# Fitting a minibinder to a bacterial heavy metal sensor

A lone tryptophan sits on a helix of this bacterial periplasmic heavy metal sensor, its broad ring surrounded by polar and charged residues. It is part of the site covered by our starting design, a three-helix minibinder of 80 residues.

Target sequence: MKNLLLVMLLFTALFAQDRDKRAEMSKKEWQQNKDRKEVMLVAKQTQDLDLKPQQAEKFFPLQNEFHEKAEEAKEAHNKRLRELRSAAKDDRSKFDVDAAIDSKIRMQGTIVRLESKFLKDTKGILSEEQRMKLLFFEERMRNNLSKKIEDRRDKSPNNRREKRNFDSRRNK

Starting binder: SLVEAAKEELRKNKGEFFDRAEELVAENKDDEDFEDVDEEEFIMSILFGPLFEMLKQASKAGFSREELNEIFNYFFDLVF

The two are predicted to dock like this:
Amino acid sequence: MKNLLLVMLLFTALFAQDRDKRAEMSKKEWQQNKDRKEVMLVAKQTQDLDLKPQQAEKFFPLQNEFHEKAEEAKEAHNKRLRELRSAAKDDRSKFDVDAAIDSKIRMQGTIVRLESKFLKDTKGILSEEQRMKLLFFEERMRNNLSKKIEDRRDKSPNNRREKRNFDSRRNK
Amino acid sequence: SLVEAAKEELRKNKGEFFDRAEELVAENKDDEDFEDVDEEEFIMSILFGPLFEMLKQASKAGFSREELNEIFNYFFDLVF
């Protein structure tokens, strides 16, 4: 018979070994983890929304198109930030904060419009109950993880770590 | 049951999974390769990579789809 405890012990040992290599995470390893995450999120959405195969065949390409366009908007903003940092490389007072703010607002507005279109386009694909579950799924994914990270940092007795946004941290 | 034992192990080790994810965030926060990745996405990827491998190994060991799915949903709800 299967021994899940043995499998779980191997899983725990894998986490311990990865700590010895914690100084670096390769881009290949990151991409593998990202791909695995996306497979699992698709599986979770299919279950939680109770998607039928005909619905899933239409829903996921629509969601993927939204995610691709949102990623393009993020990449454009990040490229703009790199350009602004480069222009101020020798003198921090030359960093054009107003241009950075405009770029962020433009990115956020674009993503909001893309999301609105995506959610609206599900009307012919999903039931109204499924559409409500989709809204709550996105809220849950974002808000609950953030809350757990904050709660863990507030309770640590040796808390020298602060919540970090990788994008914020890359400004020097 | 075996499934319930697995759920209990996930519950017991949740803190360690988050500890590892937060350590990786801190160790890689200044790396140019990750400049476009926000912290929550980084943490999600770190939490689900090892889970995927564990479920893959359990599948090879003969755990049923229903058993794997129950464990997966439990861990997902534990994190989110």
């Amino acid at each position: 018979m299967k021994n899940l405890l043995l499998v779980m012990l191997l899983f725990t040992a894998l986490f311990a070994q990865d700590r010895d290599k914690r100084a670096e995470m390769s881009k290949k390893e990151w991409q593998q983890n990202k791909d695995r995450k996306e497979v699992m999120l698709v599986a979770k959405q299919t279950q939680d929304l109770d998607l039928k195969p005909q619905q899933a065949e239409k829903f996921f390409p629509l969601q993927n198109e939204f995610h691709e366009k949102a990623e393009e908007a993020k990449e454009a903003h990040n490229k703009r930030l790199r350009e602004l940092r480069s222009a101020a490389k020798d003198d921090r007072s030359k960093f054009d904060v107003d241009a950075a703010i405009d770029s962020k607002i433009r990115m956020q507005g674009t993503i909001v419009r893309l999301e609105s279109k995506f959610l609206k386009d599900t009307k012919g694909i999903l039931s109204e109950e499924q559409r409500m579950k989709l809204l709550f799924f996105e809220e849950r994914m974002r808000n609950n993880l953030s809350k757990k990270i904050e709660d863990r940092r507030d309770k640590s007795p040796n808390n020298r770590r602060e919540k970090r946004n990788f994008d914020s941290r890359r400004n020097k | 049951s075996l499934v319930e034992a697995a759920k209990e192990e996930l519950r017991k080790n949740k803190g360690e999974f988050f500890d590892r994810a937060e350590e990786l965030v801190a160790e890689n926060k200044d790396d140019e390769d990750f400049e476009d990745v926000d912290e929550e996405e980084f943490i999600m990827s770190i939490l689900f990579g090892p889970l995927f491998e564990m479920l893959k190994q359990a599948s090879k060991a003969g755990f049923s789809r229903e058993e794997l799915n129950e464990i997966f949903n439990y861990f997902f709800d534990l994190v989110f």

All structures and outcomes here are computed, and none was measured in the lab. Each round adds mutations to the incumbent, the best binder so far. Mutations always belong to the binder, and target residues are identified as such.

## Round 1: What does A6->S/E16->D/E41->R/F63->R do?

Result: Predicted affinity falls sharply, and the starting design stays.

The variant cannot be placed reliably, so its contacts are unknown. Binder E41 in helix 2 originally forms a salt bridge with target K37, and arginine could turn that attraction into repulsion. With four mutations at once, that is only one possible cause.

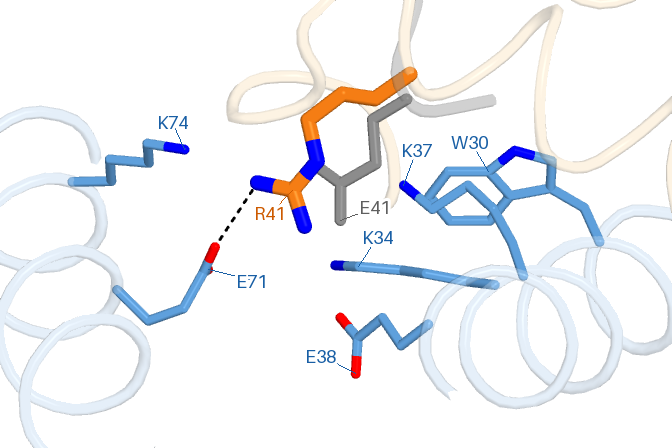
E41->R near target K34, K37 and E71, with the old side chain in gray, the new one in orange and target residues in blue. Dashes in these pictures mark polar contacts in a single prediction; a bond that most other predictions lack is treated as absent in the text.

## Round 2: How does K29->E/F63->L fare?

Result: The modelled interaction is about as strong as before, so the incumbent remains.

Both positions lie in binder loops. Position 29 makes no lasting contact with either charge. At 63, phenylalanine rests against target K2, whereas leucine meets target L6 in a shifted pose. Neither original side chain looks essential.

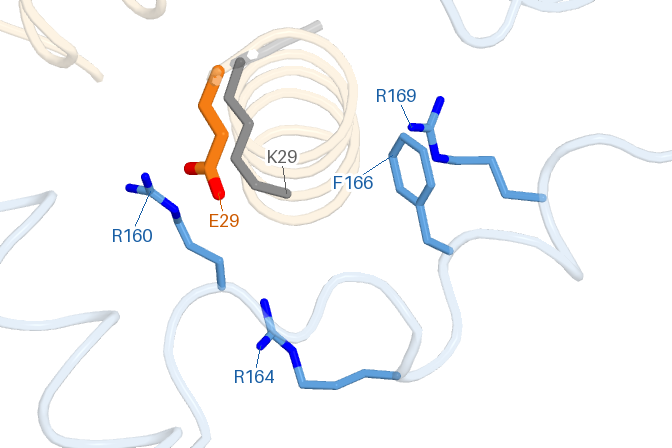
K29->E, shown with target R160, R164, F166 and R169.

## Round 3: What follows from F34->W/E39->K?

Result: The pair is predicted to weaken binding greatly and is dropped.

In the binder's loop, W34 covers target M25 and W30 as phenylalanine does. In helix 2, lysine gives up E39's salt bridge to target R153 and finds no steady partner. The charge reversal is the likelier culprit, although the bulkier ring may contribute.

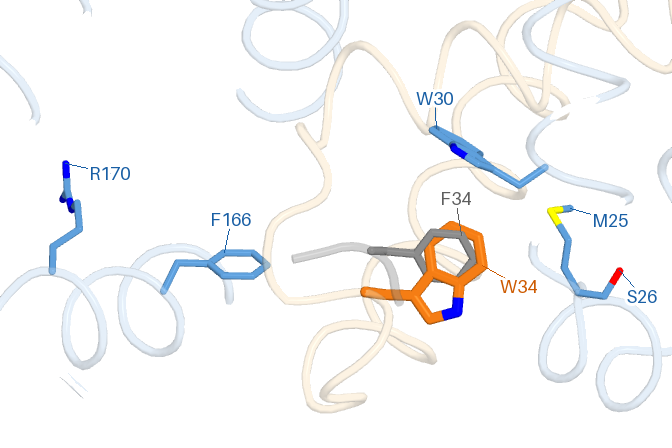
F34->W beside target M25, S26 and W30.

## Round 4: What happens with A5->Q/S45->T?

Result: Predicted affinity rises, and this variant becomes the incumbent.

Binder Q5 in helix 1 reaches target L4, where alanine has no steady contact. In helix 2, T45 keeps serine's contacts with target W30 and N33 and adds K34. Threonine retains the hydroxyl while its extra methyl may fill space beside the tryptophan, but either mutation could supply the gain.

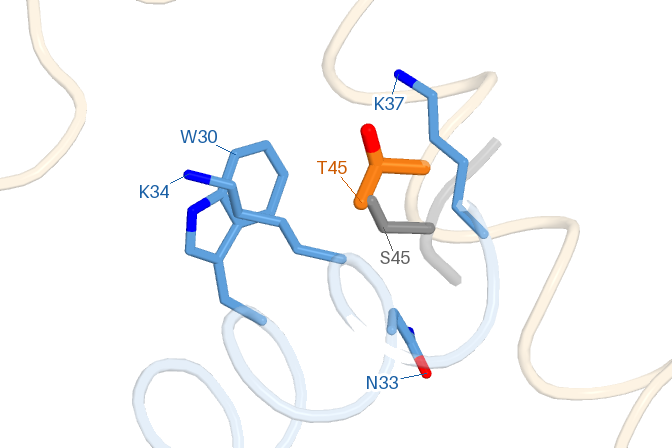
S45->T among target W30, N33, K34 and K37.

## Round 5: How does F18->N/E22->D affect the complex?

Result: It is predicted to destabilize the complex and is not kept.

Binder F18 in helix 1 lies against target L145, K148 and R152, while binder E22 pairs with that arginine. Their shorter replacements only graze target K148 and R152, respectively, and binder G15 and D19 lose their bonds to R152 too. This patch seems to depend on nonpolar bulk, reach, or both.

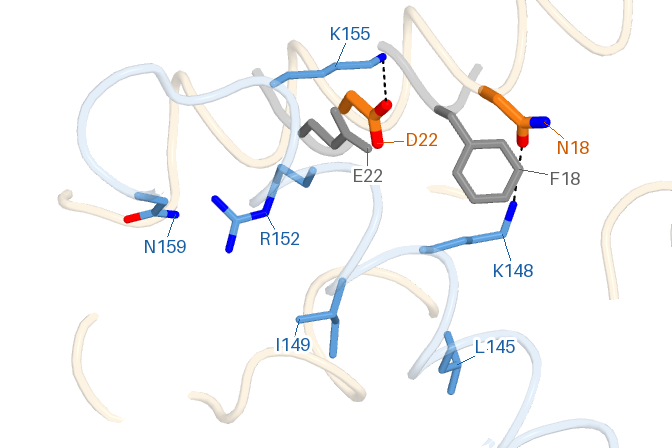
F18->N/E22->D facing target L145, K148, I149 and R152.

## Round 6: Where does F17->I/E40->V lead?

Result: Predicted affinity hardly moves, and the incumbent holds.

In helix 1, binder F17's contact with target F11 gives way to a glancing one with L14. In helix 2, valine cannot make E40's hydrogen bond to target S146, but nestles against R142, L145 and S146. New packing may offset the losses.

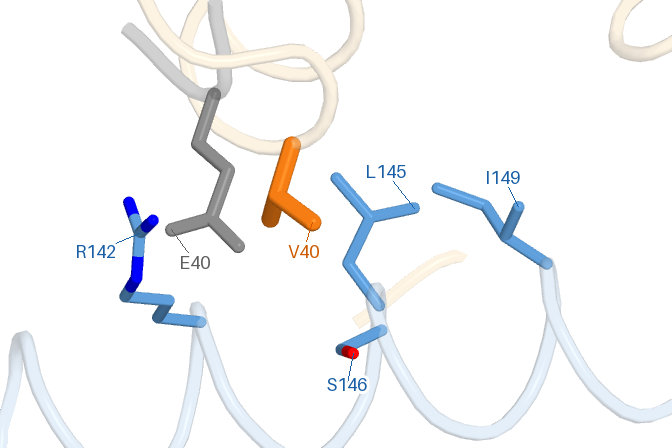
E40->V beside target R142, L145, S146 and I149.

## Round 7: What is the effect of L24->A/F72->V?

Result: The modelled interaction gets weaker, so both mutations are discarded.

Binder F72 in helix 3 spans target M40 and K44, while valine reaches only M40. Alanine at 24 in helix 1 loses a faint contact with target R22, and the pose shifts. Shrinking two hydrophobic side chains may cost support within the binder as well as at the interface.

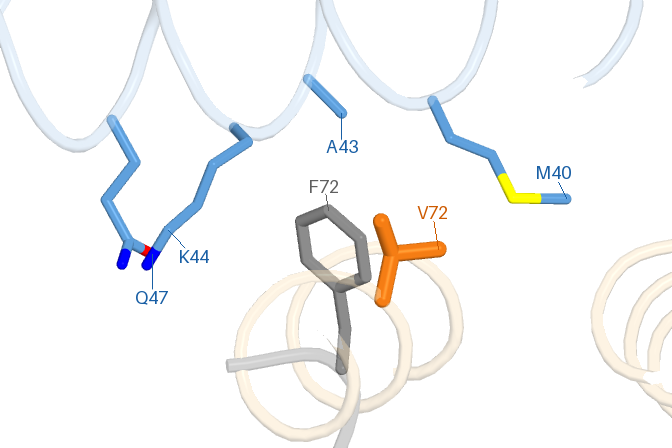
F72->V opposite target M40, A43, K44 and Q47.

## Round 8: What comes of F17->K/V79->D?

Result: These mutations are expected to reduce affinity severely, and the incumbent stays.

Beforehand, binder F17 touches target F11, and V79 in helix 3 makes a backbone hydrogen bond to target K148. Afterwards, no dependable pose emerges. Putting charges at two hydrophobic positions plausibly disturbs packing, but there are no new contacts to confirm it.

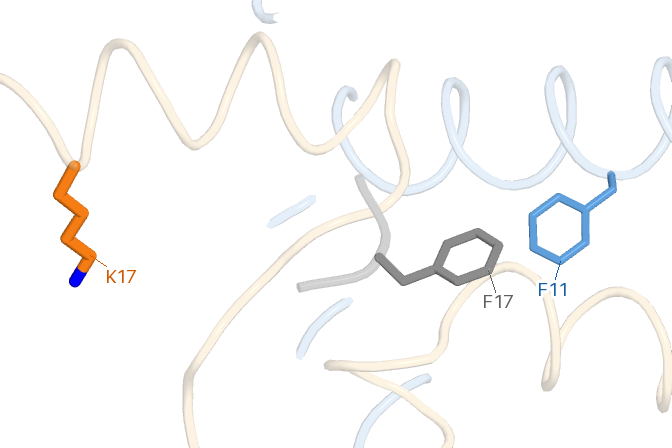
F17->K near target F11, with the variant laid onto the incumbent's pose.

## Round 9: How about E9->L/F17->Y?

Result: Predicted binding is essentially unchanged, and neither mutation is adopted.

In helix 1, leucine at 9 touches target M8 just as glutamate does. Tyrosine at 17 keeps target F11 and adds F15. An aromatic ring is a natural partner for these phenylalanines, yet the added contact brings the pair no clear benefit.

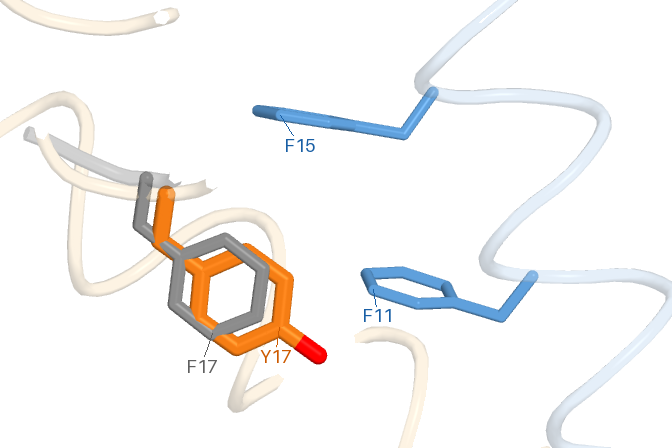
F17->Y alongside target F11 and F15.

## Round 10: What does E23->W/F80->Y do?

Result: The complex is predicted to be about equally stable, leaving the incumbent in place.

Tryptophan at 23 in helix 1 trades salt bridges with target R19 and R22 for packing against R22. At the binder's tail, Y80 keeps target M141 and the backbone hydrogen bond to N144, but loses L145. Together, these exchanges appear tolerable.

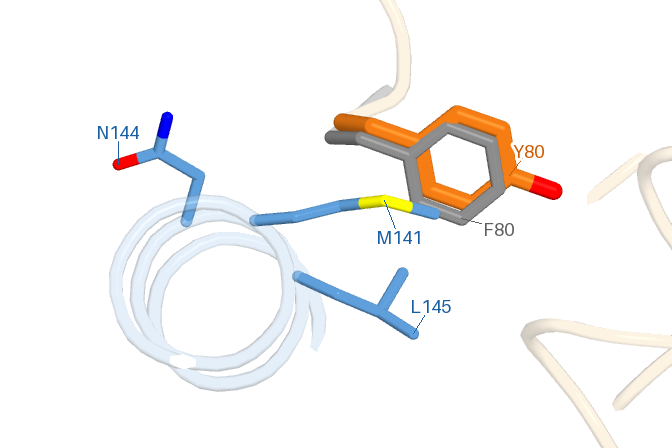
F80->Y next to target M141, N144 and L145.

## Round 11: How does A6->L/F48->E fare?

Result: Predicted affinity falls steeply, and the pair is rejected.

Binder L6 in helix 1 gains contact with target M8. In helix 2, F48 sits against target K37, M40 and L41, and glutamate loses L41. Despite the nearby lysine, burying a carboxylate against this largely nonpolar surface is probably costly, though the mutation is not tested alone.

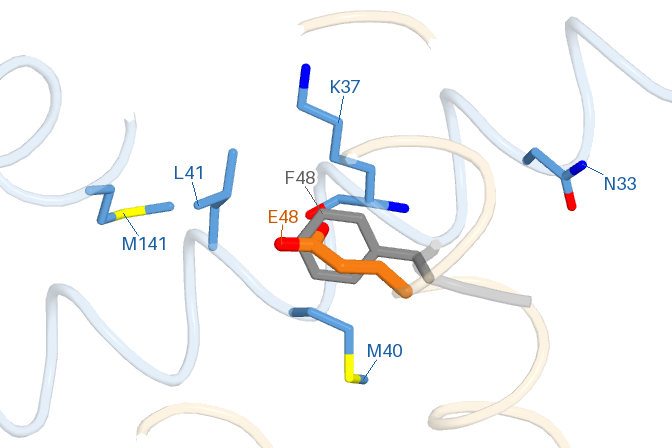
F48->E among target K37, M40, L41 and M141.

## Round 12: What happens with F18->M/F34->Y/D36->P/I43->R?

Result: The set is predicted to destabilize the complex badly, so nothing carries forward.

In the incumbent, F18 meets the patch around target L145, loop residues F34 and D36 touch target W30 and N78 respectively, and I43 in helix 2 touches target I149. The variant's placement is too uncertain to interpret. Arginine at a hydrophobic contact and proline constraining the loop are both plausible causes.

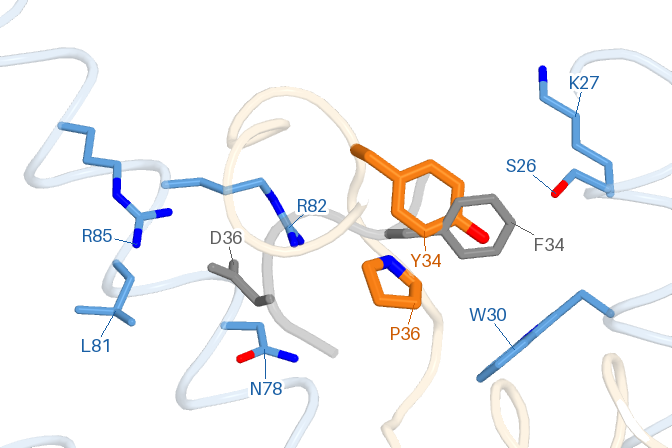
F34->Y/D36->P near target W30, N78 and R82, with the variant laid onto the incumbent's pose.

## Round 13: Where does F18->Q/L78->F lead?

Result: The modelled interaction gets much weaker, and the incumbent stands.

Binder Q18 keeps target R152 but loses L145 and K148. In helix 3, L78's backbone hydrogen bond to target K148 dwindles to a light touch with phenylalanine. Every variant lacking binder F18 has fared worse, suggesting that its ring matters, although each also carries other mutations.

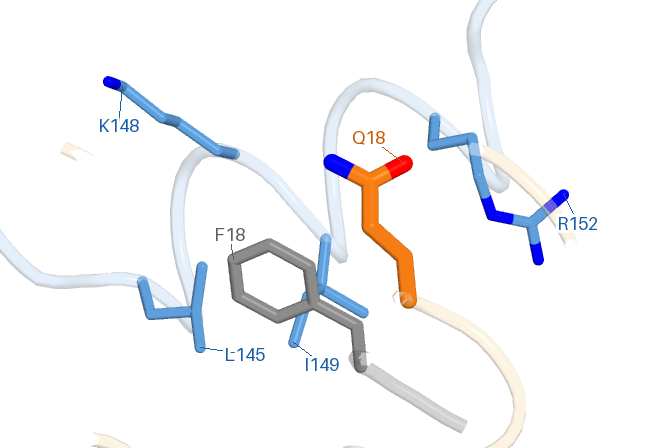
F18->Q facing target L145, K148, I149 and R152.

## Round 14: What is the effect of D19->W/F52->W?

Result: Expected affinity stays level, and the incumbent is retained.

In helix 1, tryptophan at 19 gives up a salt bridge to target R152 and merely brushes R152 and R160. In helix 2, W52 adds target V39 to the existing R36 and M40 contacts. A loss and a gain may cancel, or both may be small.

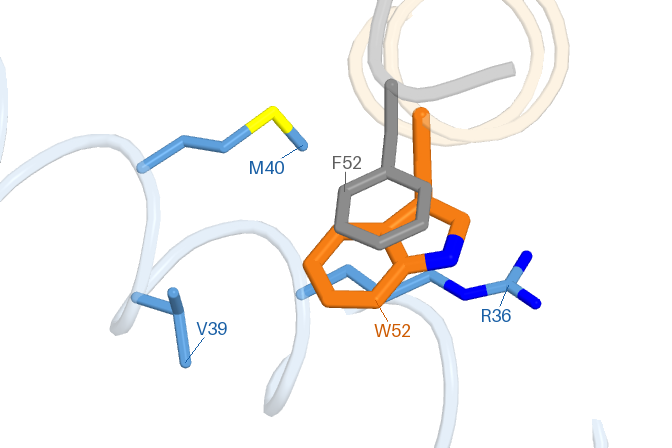
F52->W against target R36, V39 and M40.

## Round 15: What comes of G15->D/E27->A/G49->S/P50->T?

Result: The combination is predicted to strengthen binding and becomes the incumbent.

In helix 1, D15 forms a salt bridge with target R152, where glycine offers only a backbone hydrogen bond. Alanine at 27 swaps a salt bridge with target R22 for packing against A23.

In helix 2, S49 settles against target N33 and R36, which glycine only skims, and hydrogen bonds to N33. Binder T50 loses proline's faint contacts with target F11 and F15, though removing proline may steady the helix. No single mutation can take the credit.

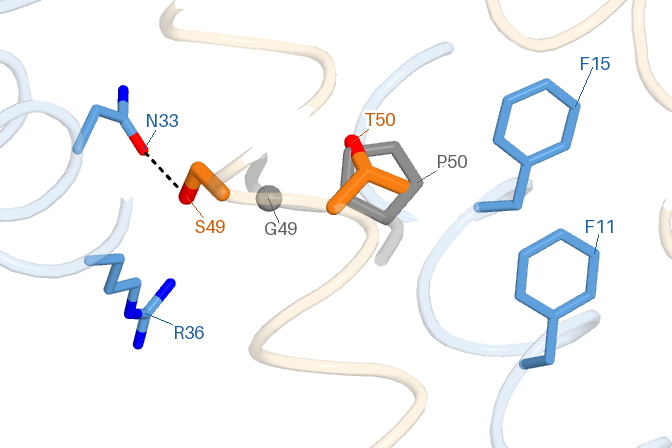
G49->S/P50->T with target F11, F15, N33 and R36.

## Round 16: How about F48->L/F52->Y?

Result: The pair is expected to enhance affinity, and both mutations join the incumbent.

Binder L48 keeps target K37 and M40 while exchanging M141 for L41. Unlike the earlier glutamate, leucine keeps the position nonpolar, and its branched shape may fit better. Binder Y52 touches target R36, V39 and M40, as phenylalanine does. The contacts alone do not clearly explain the gain.

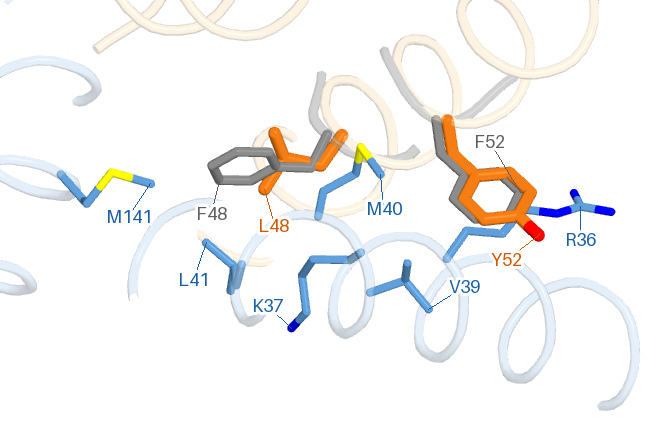
F48->L/F52->Y against target R36, K37, V39, M40, L41 and M141.

## The best design

The round 16 design is the best overall, with a modelled interaction far stronger than at the start. It carries A5->Q/G15->D/E27->A/S45->T/F48->L/G49->S/P50->T/F52->Y.

Final binder: SLVEQAKEELRKNKDEFFDRAEELVAANKDDEDFEDVDEEEFIMTILLSTLYEMLKQASKAGFSREELNEIFNYFFDLVF

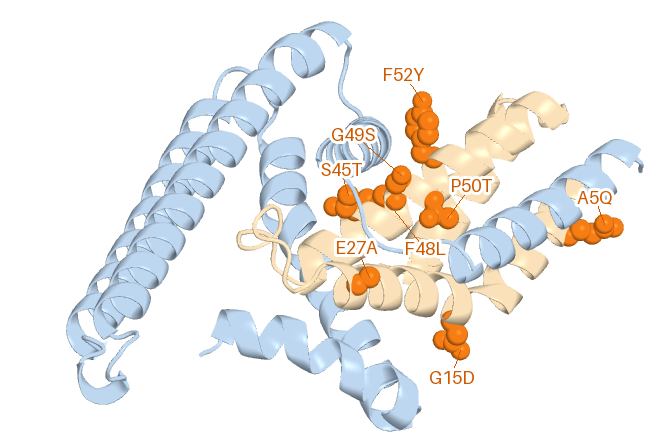
The whole final complex, with the target in pale blue, the binder in pale orange and side chains that differ from the start as orange spheres.

## What this target wants from a binder

The predictions favor hydrophobic packing flanked by well-placed acids. Because mutations always come in groups, the preference at each position is an inference.

Around target L145, K148 and R152, they favor phenylalanine at binder position 18, with acids at 15, 19 and 22 pairing with the arginine. The acid at 19 appears replaceable. Around target M40, they favor leucine at binder 48, an aromatic ring at 52 and a large hydrophobic side chain at 72. Near target W30 and N33, the best design sets binder F34 and F42 against the tryptophan, with small hydroxyl-bearing side chains at 45 and 49.

The changes to avoid, on these predictions, are shrinking binder F18 or F72, reversing the charge of binder E39 or E41, and putting charges at hydrophobic binder positions such as 17, 43, 48 and 79.